# A minibinder for the helical face of enterocin A immunity protein

The surface covered in this run belongs to the enterocin A immunity protein from Clostridium. It is mostly helical, with methionines and aromatic rings beside a row of serines, several charged side chains, and a short C-terminal tail. The binder is a helical miniprotein of 75 residues.

Target sequence: MESKKTLETIEMDLSSIEKRVNEIITLSLKAIKEDPSLEKEILNAFMTTSSRISNYFFRETENTNTEHVGKAIVKYAMFKKF

Starting binder: SEETREFIELFKEIVEKVGKEEEGERAFLKMFLFILKNSGSIAIAFFIANFLYQYAKRYGGKEALELVKELEEEA

The structures and binding effects below all come from a prediction model, so they are presumably sensible estimates, but none is a measurement. Each step alters the template, meaning the best design so far, and only improvements are carried forward. Residues belong to the binder unless identified as the target's.

## The central serines and the C-terminal patch

The run opens with N50→D in helix 3, and computed binding stays level. The model cannot place the binder reliably with either the amide or the acid, so there are no contacts to interpret.

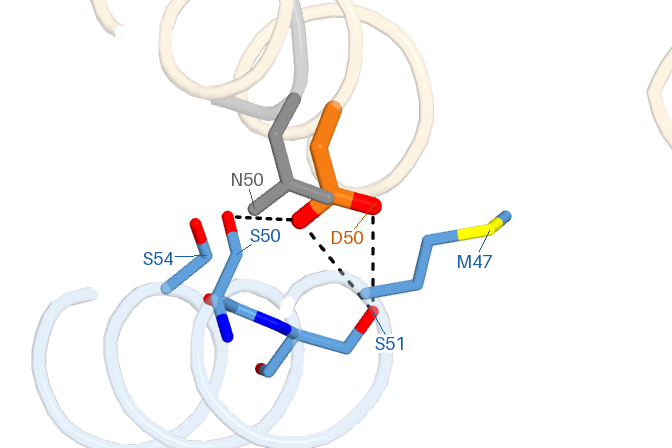
N50→D near target M47, S50, S51 and S54, with the old side chain gray, the new one orange and target residues blue. Dashes in these pictures mark polar contacts in a single prediction; the text follows the consensus of the predictions, so the two can differ.

T4→V/I35→L, in helices 1 and 2, also leaves predicted affinity about the same. Replacing a hydroxyl with a methyl and moving an aliphatic branch still gives no dependable arrangement of the complex.

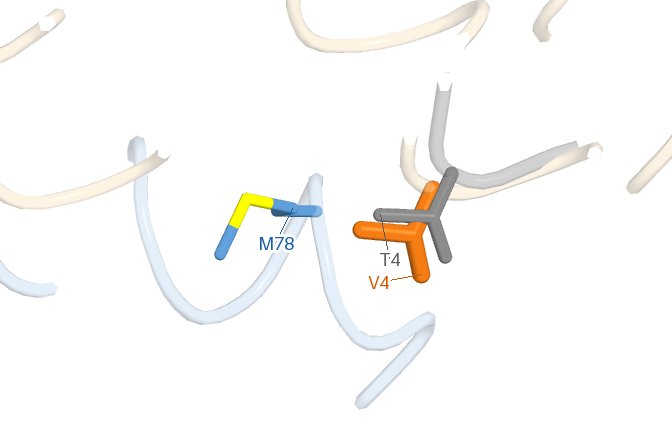
T4→V beside target M78.

With F7→L in helix 1, computed binding goes up, and this design becomes the template. The binder now settles in a defined position, with L7 against target M78 and F82. A leucine probably fits between these hydrophobic groups more easily than a rigid ring does.

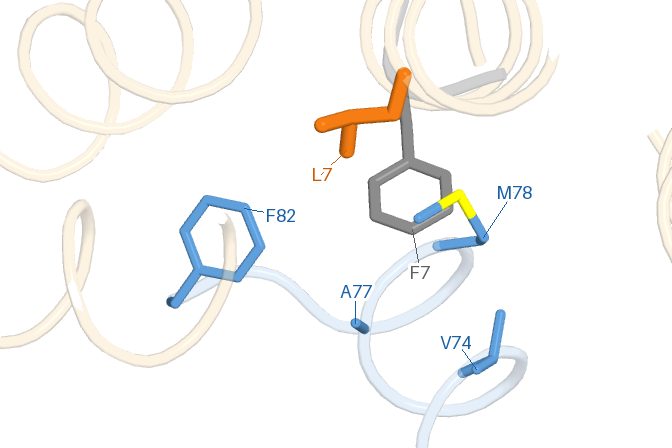
F7→L with target V74, A77, M78 and F82.

F11→W/N50→M is predicted to be tolerated, without gain. In helix 1, tryptophan covers target V74 and M78 as phenylalanine does. M50 exchanges a hydrogen bond to target S50 for packing against target M47 and S50, while binder F46 loses target M47. The gains and losses may simply cancel.

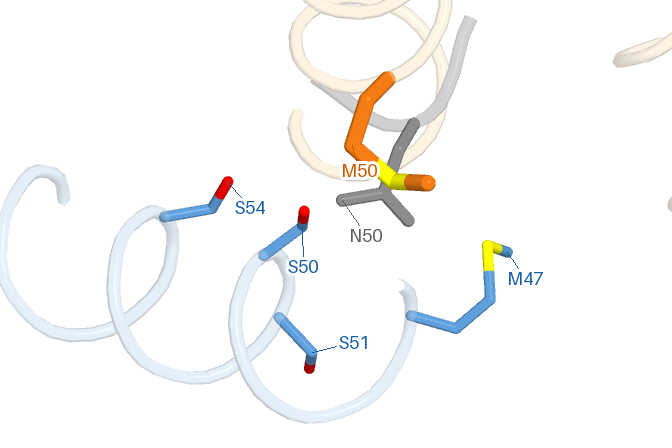
N50→M among target M47, S50, S51 and S54.

After L7→M, predicted affinity is essentially unchanged. Methionine keeps target M78 and F82 and also reaches target A77. The site seems to accept either nonaromatic hydrophobe, and leucine stays.

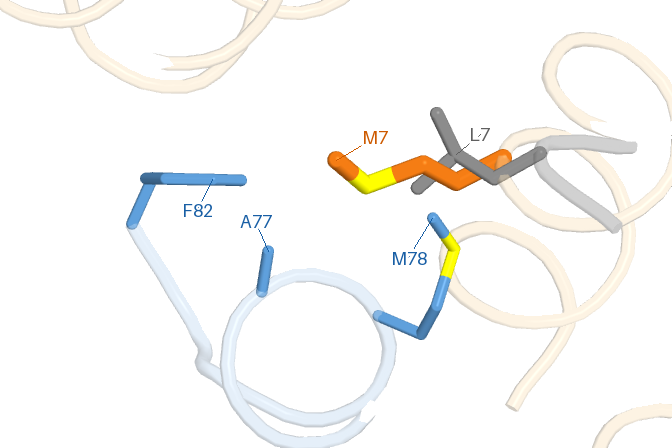
L7→M beside target A77, M78 and F82.

## Helices 3 and 4 along the target's helices

Q54→F/Y55→Q, in helix 3, sends computed binding sharply down. In the template, Q54 lies against target S51 and S54, and Y55 against target F58 and V74. The variant has no reliable placement. Putting a ring over the serines while taking one from a hydrophobic patch plausibly mismatches both sites.

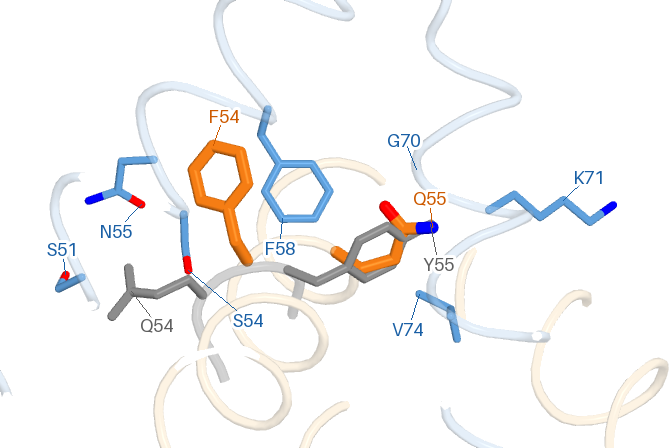
Q54→F/Y55→Q with target S51, S54, F58 and V74.

The next step, L7→F/L71→F, gives a poorer predicted binder. L7 rests on target M78 and F82, and L71, in helix 4, on target K75 and M78. With two phenylalanines, the docking becomes uncertain. This agrees with the earlier behavior of F7, so we learn little about F71 itself.

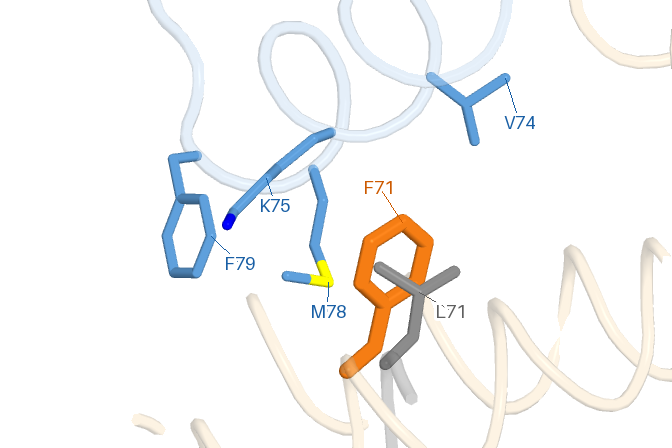
L71→F near target V74, K75, M78 and F79.

For Q54→Y/Y55→I, predicted affinity is far lower. Glutamine's contacts with the target serines and tyrosine's with target F58 and V74 again give way to an ill-defined complex. Keeping position 55 hydrophobic does not rescue the pair: isoleucine may be too short, a ring at 54 too bulky, or both.

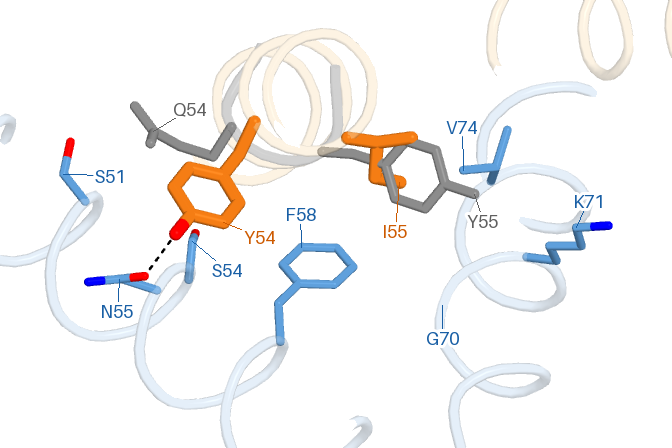
Q54→Y/Y55→I with target S51, S54, F58 and V74.

## Around target M47 and M78

S41→N/F46→A is predicted to be advantageous, and both changes enter the template. In the loop before helix 3, N41 grazes target I25, where serine has no lasting contact. Binder F46 lies across target F46, M47 and S50, whereas alanine keeps target F46 and makes a backbone hydrogen bond to target S50.

Nearby, F28 and F32 now reach target M47, and I42 reaches target L43, although Y59 loses target F58. Removing the ring may let the helices seat more closely, but the two changes are not tested separately.

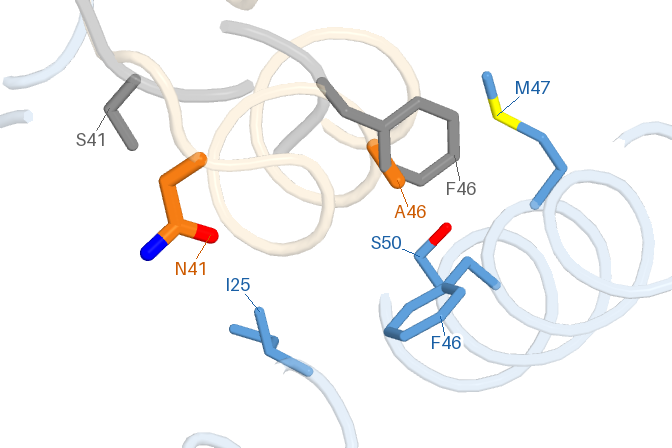
S41→N/F46→A with target I25, F46, M47 and S50.

Computed binding goes down with F32→L/Q54→R. In helix 2, L32 still meets target M47. R54, like glutamine, hydrogen-bonds to target S51 and lies against target S54 and F58. The visible loss is elsewhere, between L7 and target F82, so the local contacts do not explain the drop.

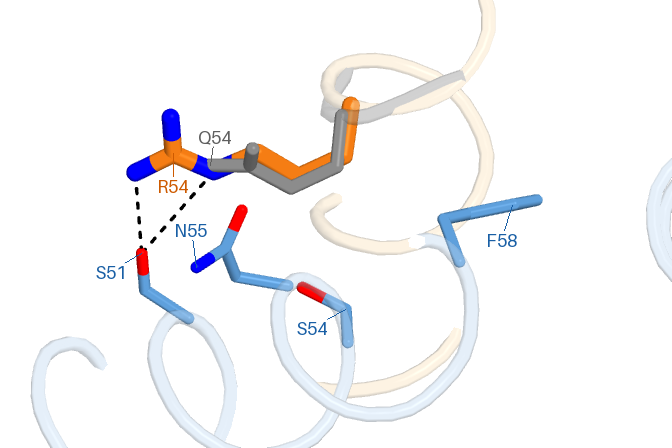
Q54→R beside target S51, S54, N55 and F58.

F11→V is predicted to be severely damaging. Phenylalanine spans target V74 and M78, and with valine the model no longer finds a convincing position for the binder. Since a variant with tryptophan is tolerated, the site probably needs the reach of a large hydrophobic side chain.

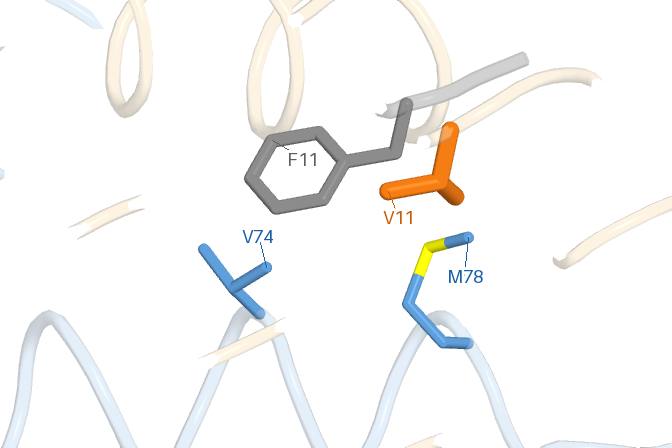
F11→V facing target V74 and M78.

With F28→K/N38→E, both in helix 2, predicted affinity is much higher, and the pair is kept. K28 lies against target M47 as the ring does, presumably through its aliphatic stem, and E38 only brushes target F82, like the asparagine before it.

The shifts are in helix 3. A46 gains target M47, and both A46 and N50 give up hydrogen bonds to target S50. N50 bonds instead to the backbone of target M47 and, through its own backbone, to target S54. This suggests a better seating of the helix, which cannot be assigned to either change alone.

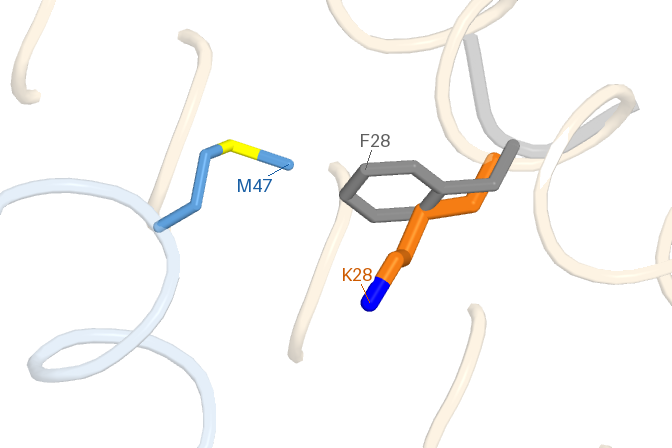
F28→K next to target M47.

## The rim and the two ends of the interface

K69→R, in helix 4, makes no real difference to computed binding. Neither side chain engages the target consistently, and the charge is conserved.

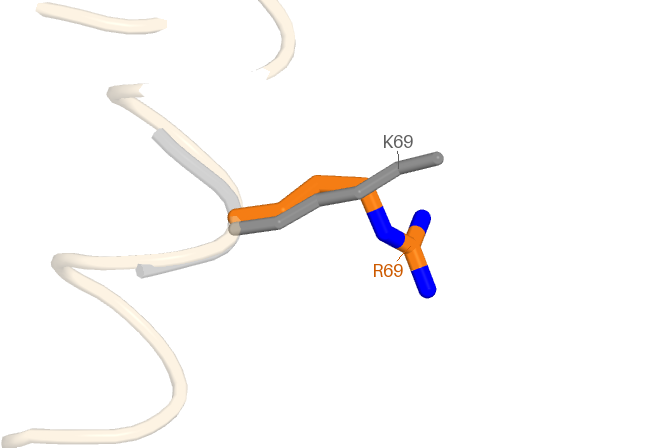
K69→R, with no target residue close enough to draw.

K28→F/I42→L produces a far poorer predicted binder. Position 28 keeps target M47, and position 42 keeps target L43 and F46. However, A43 and A46 both come away from target F46, and A46 from target M47. Hydrogen bonds from N50 to target S50 and Q54 to target S51 apparently do not compensate. This partly reverses the earlier shift of helix 3, consistent with a role for K28, though L42 may contribute.

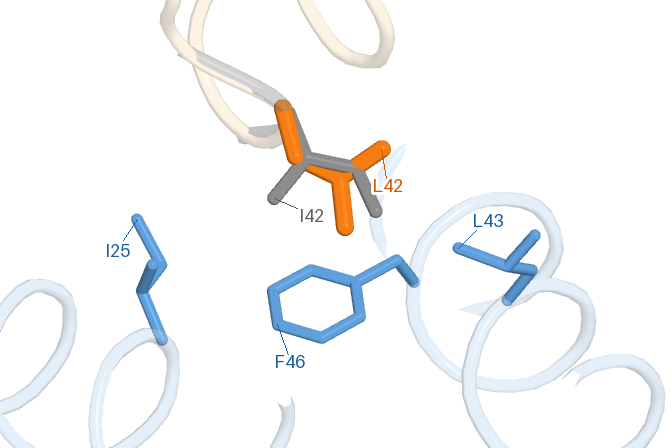
I42→L with target I25, L43 and F46.

On making K20→N/I35→V, computed binding goes up, and the template takes both. Loop position 20 has no persistent target contact either way, while the smaller V35 retains target F82. E38 now forms a salt bridge with target K80, I48 gains target A77, and F51 gains target V74. In exchange, F47 leaves target S50 and I53, and N50 loses its backbone bond to target S54. Trimming position 35 may let the target's C-terminal end draw closer.

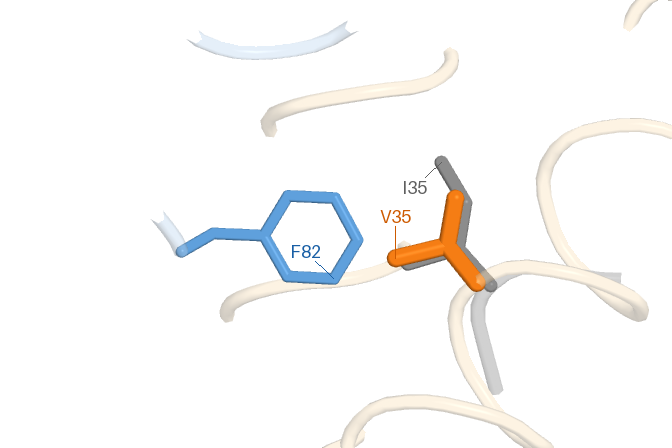
I35→V beside target F82.

Predicted affinity is lower for I8→Y/E70→W. In helix 1, I8 sits against target M78, which tyrosine only skims. In helix 4, tryptophan replaces the salt bridges to target K71 and K75 with packing on target K75 and F79. Y59 gains target E62 and L71 moves from target K75 to F79, but T4 loses both target F79 and its hydrogen bond to the backbone of target M78. The added bulk seems a poor exchange for these polar interactions.

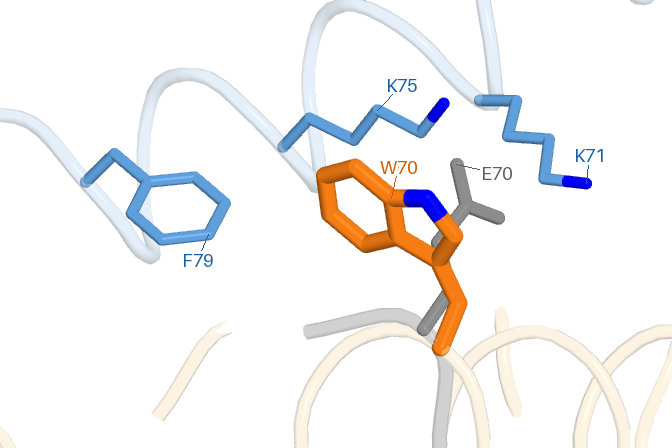
E70→W with target K71, K75 and F79.

K37→R/A49→S is predicted to be neutral. Position 37, in helix 2, stays uninvolved, and S49, in helix 3, adds only a glancing contact with target M47.

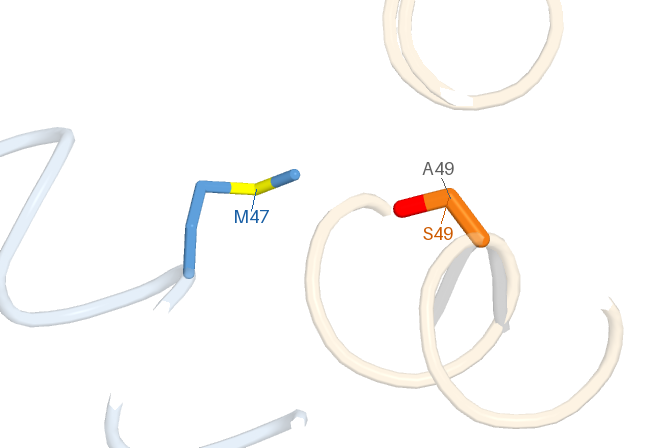
A49→S near target M47.

With E38→F/A43→I, computed binding goes down steeply. F38 lies against target K80 but cannot keep the salt bridge. I43 meets target I25 and F46, as alanine does. Although R58 gains a contact with target E62, L7 and S39 lose target F82, and I42 loses target F46. The missing charge, crowding by isoleucine, or both could be responsible.

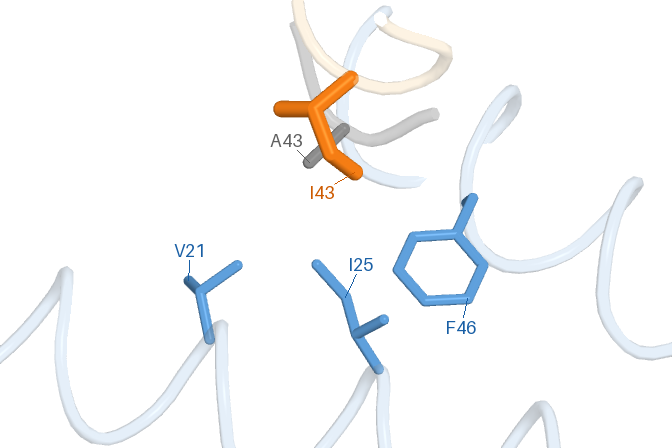
A43→I among target V21, I25 and F46.

## The interface as a whole

The best design carries F7→L/K20→N/F28→K/I35→V/N38→E/S41→N/F46→A, and its predicted affinity is far higher than that of the start.

Final binder: SEETRELIELFKEIVEKVGNEEEGERAKLKMFLFVLKESGNIAIAAFIANFLYQYAKRYGGKEALELVKELEEEA

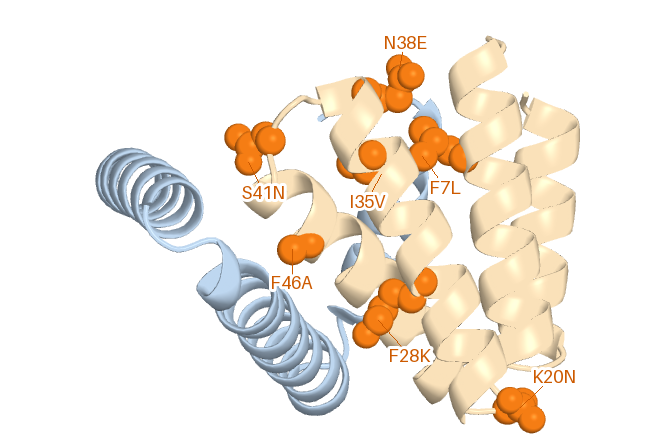
The final complex, with the target pale blue, the binder pale orange and side chains that differ from the start as orange spheres.

The predictions favor well-fitted hydrophobic cover for target V74, M78 and F82: leucine or methionine at 7 and a large aromatic at 11, supported by I8 and V35. Around target F46 and M47, they favor small residues at 43 and 46, alongside I42, F32 and K28, although this evidence comes from paired changes.

In the center, the favored arrangement puts polar N50 and Q54 on the target serines, with methionine tolerated at 50, and aromatic F51 and Y55 on target F58 and V74. At the rim, it pairs E38 with target K80, and E70 with target K71 and K75.

The clearest things to avoid are phenylalanine at 7 and a small side chain such as valine at 11. The predictions also disfavor pairs that put a ring at 54 while removing Y55, or that replace either rim glutamate with an aromatic while adding bulk elsewhere.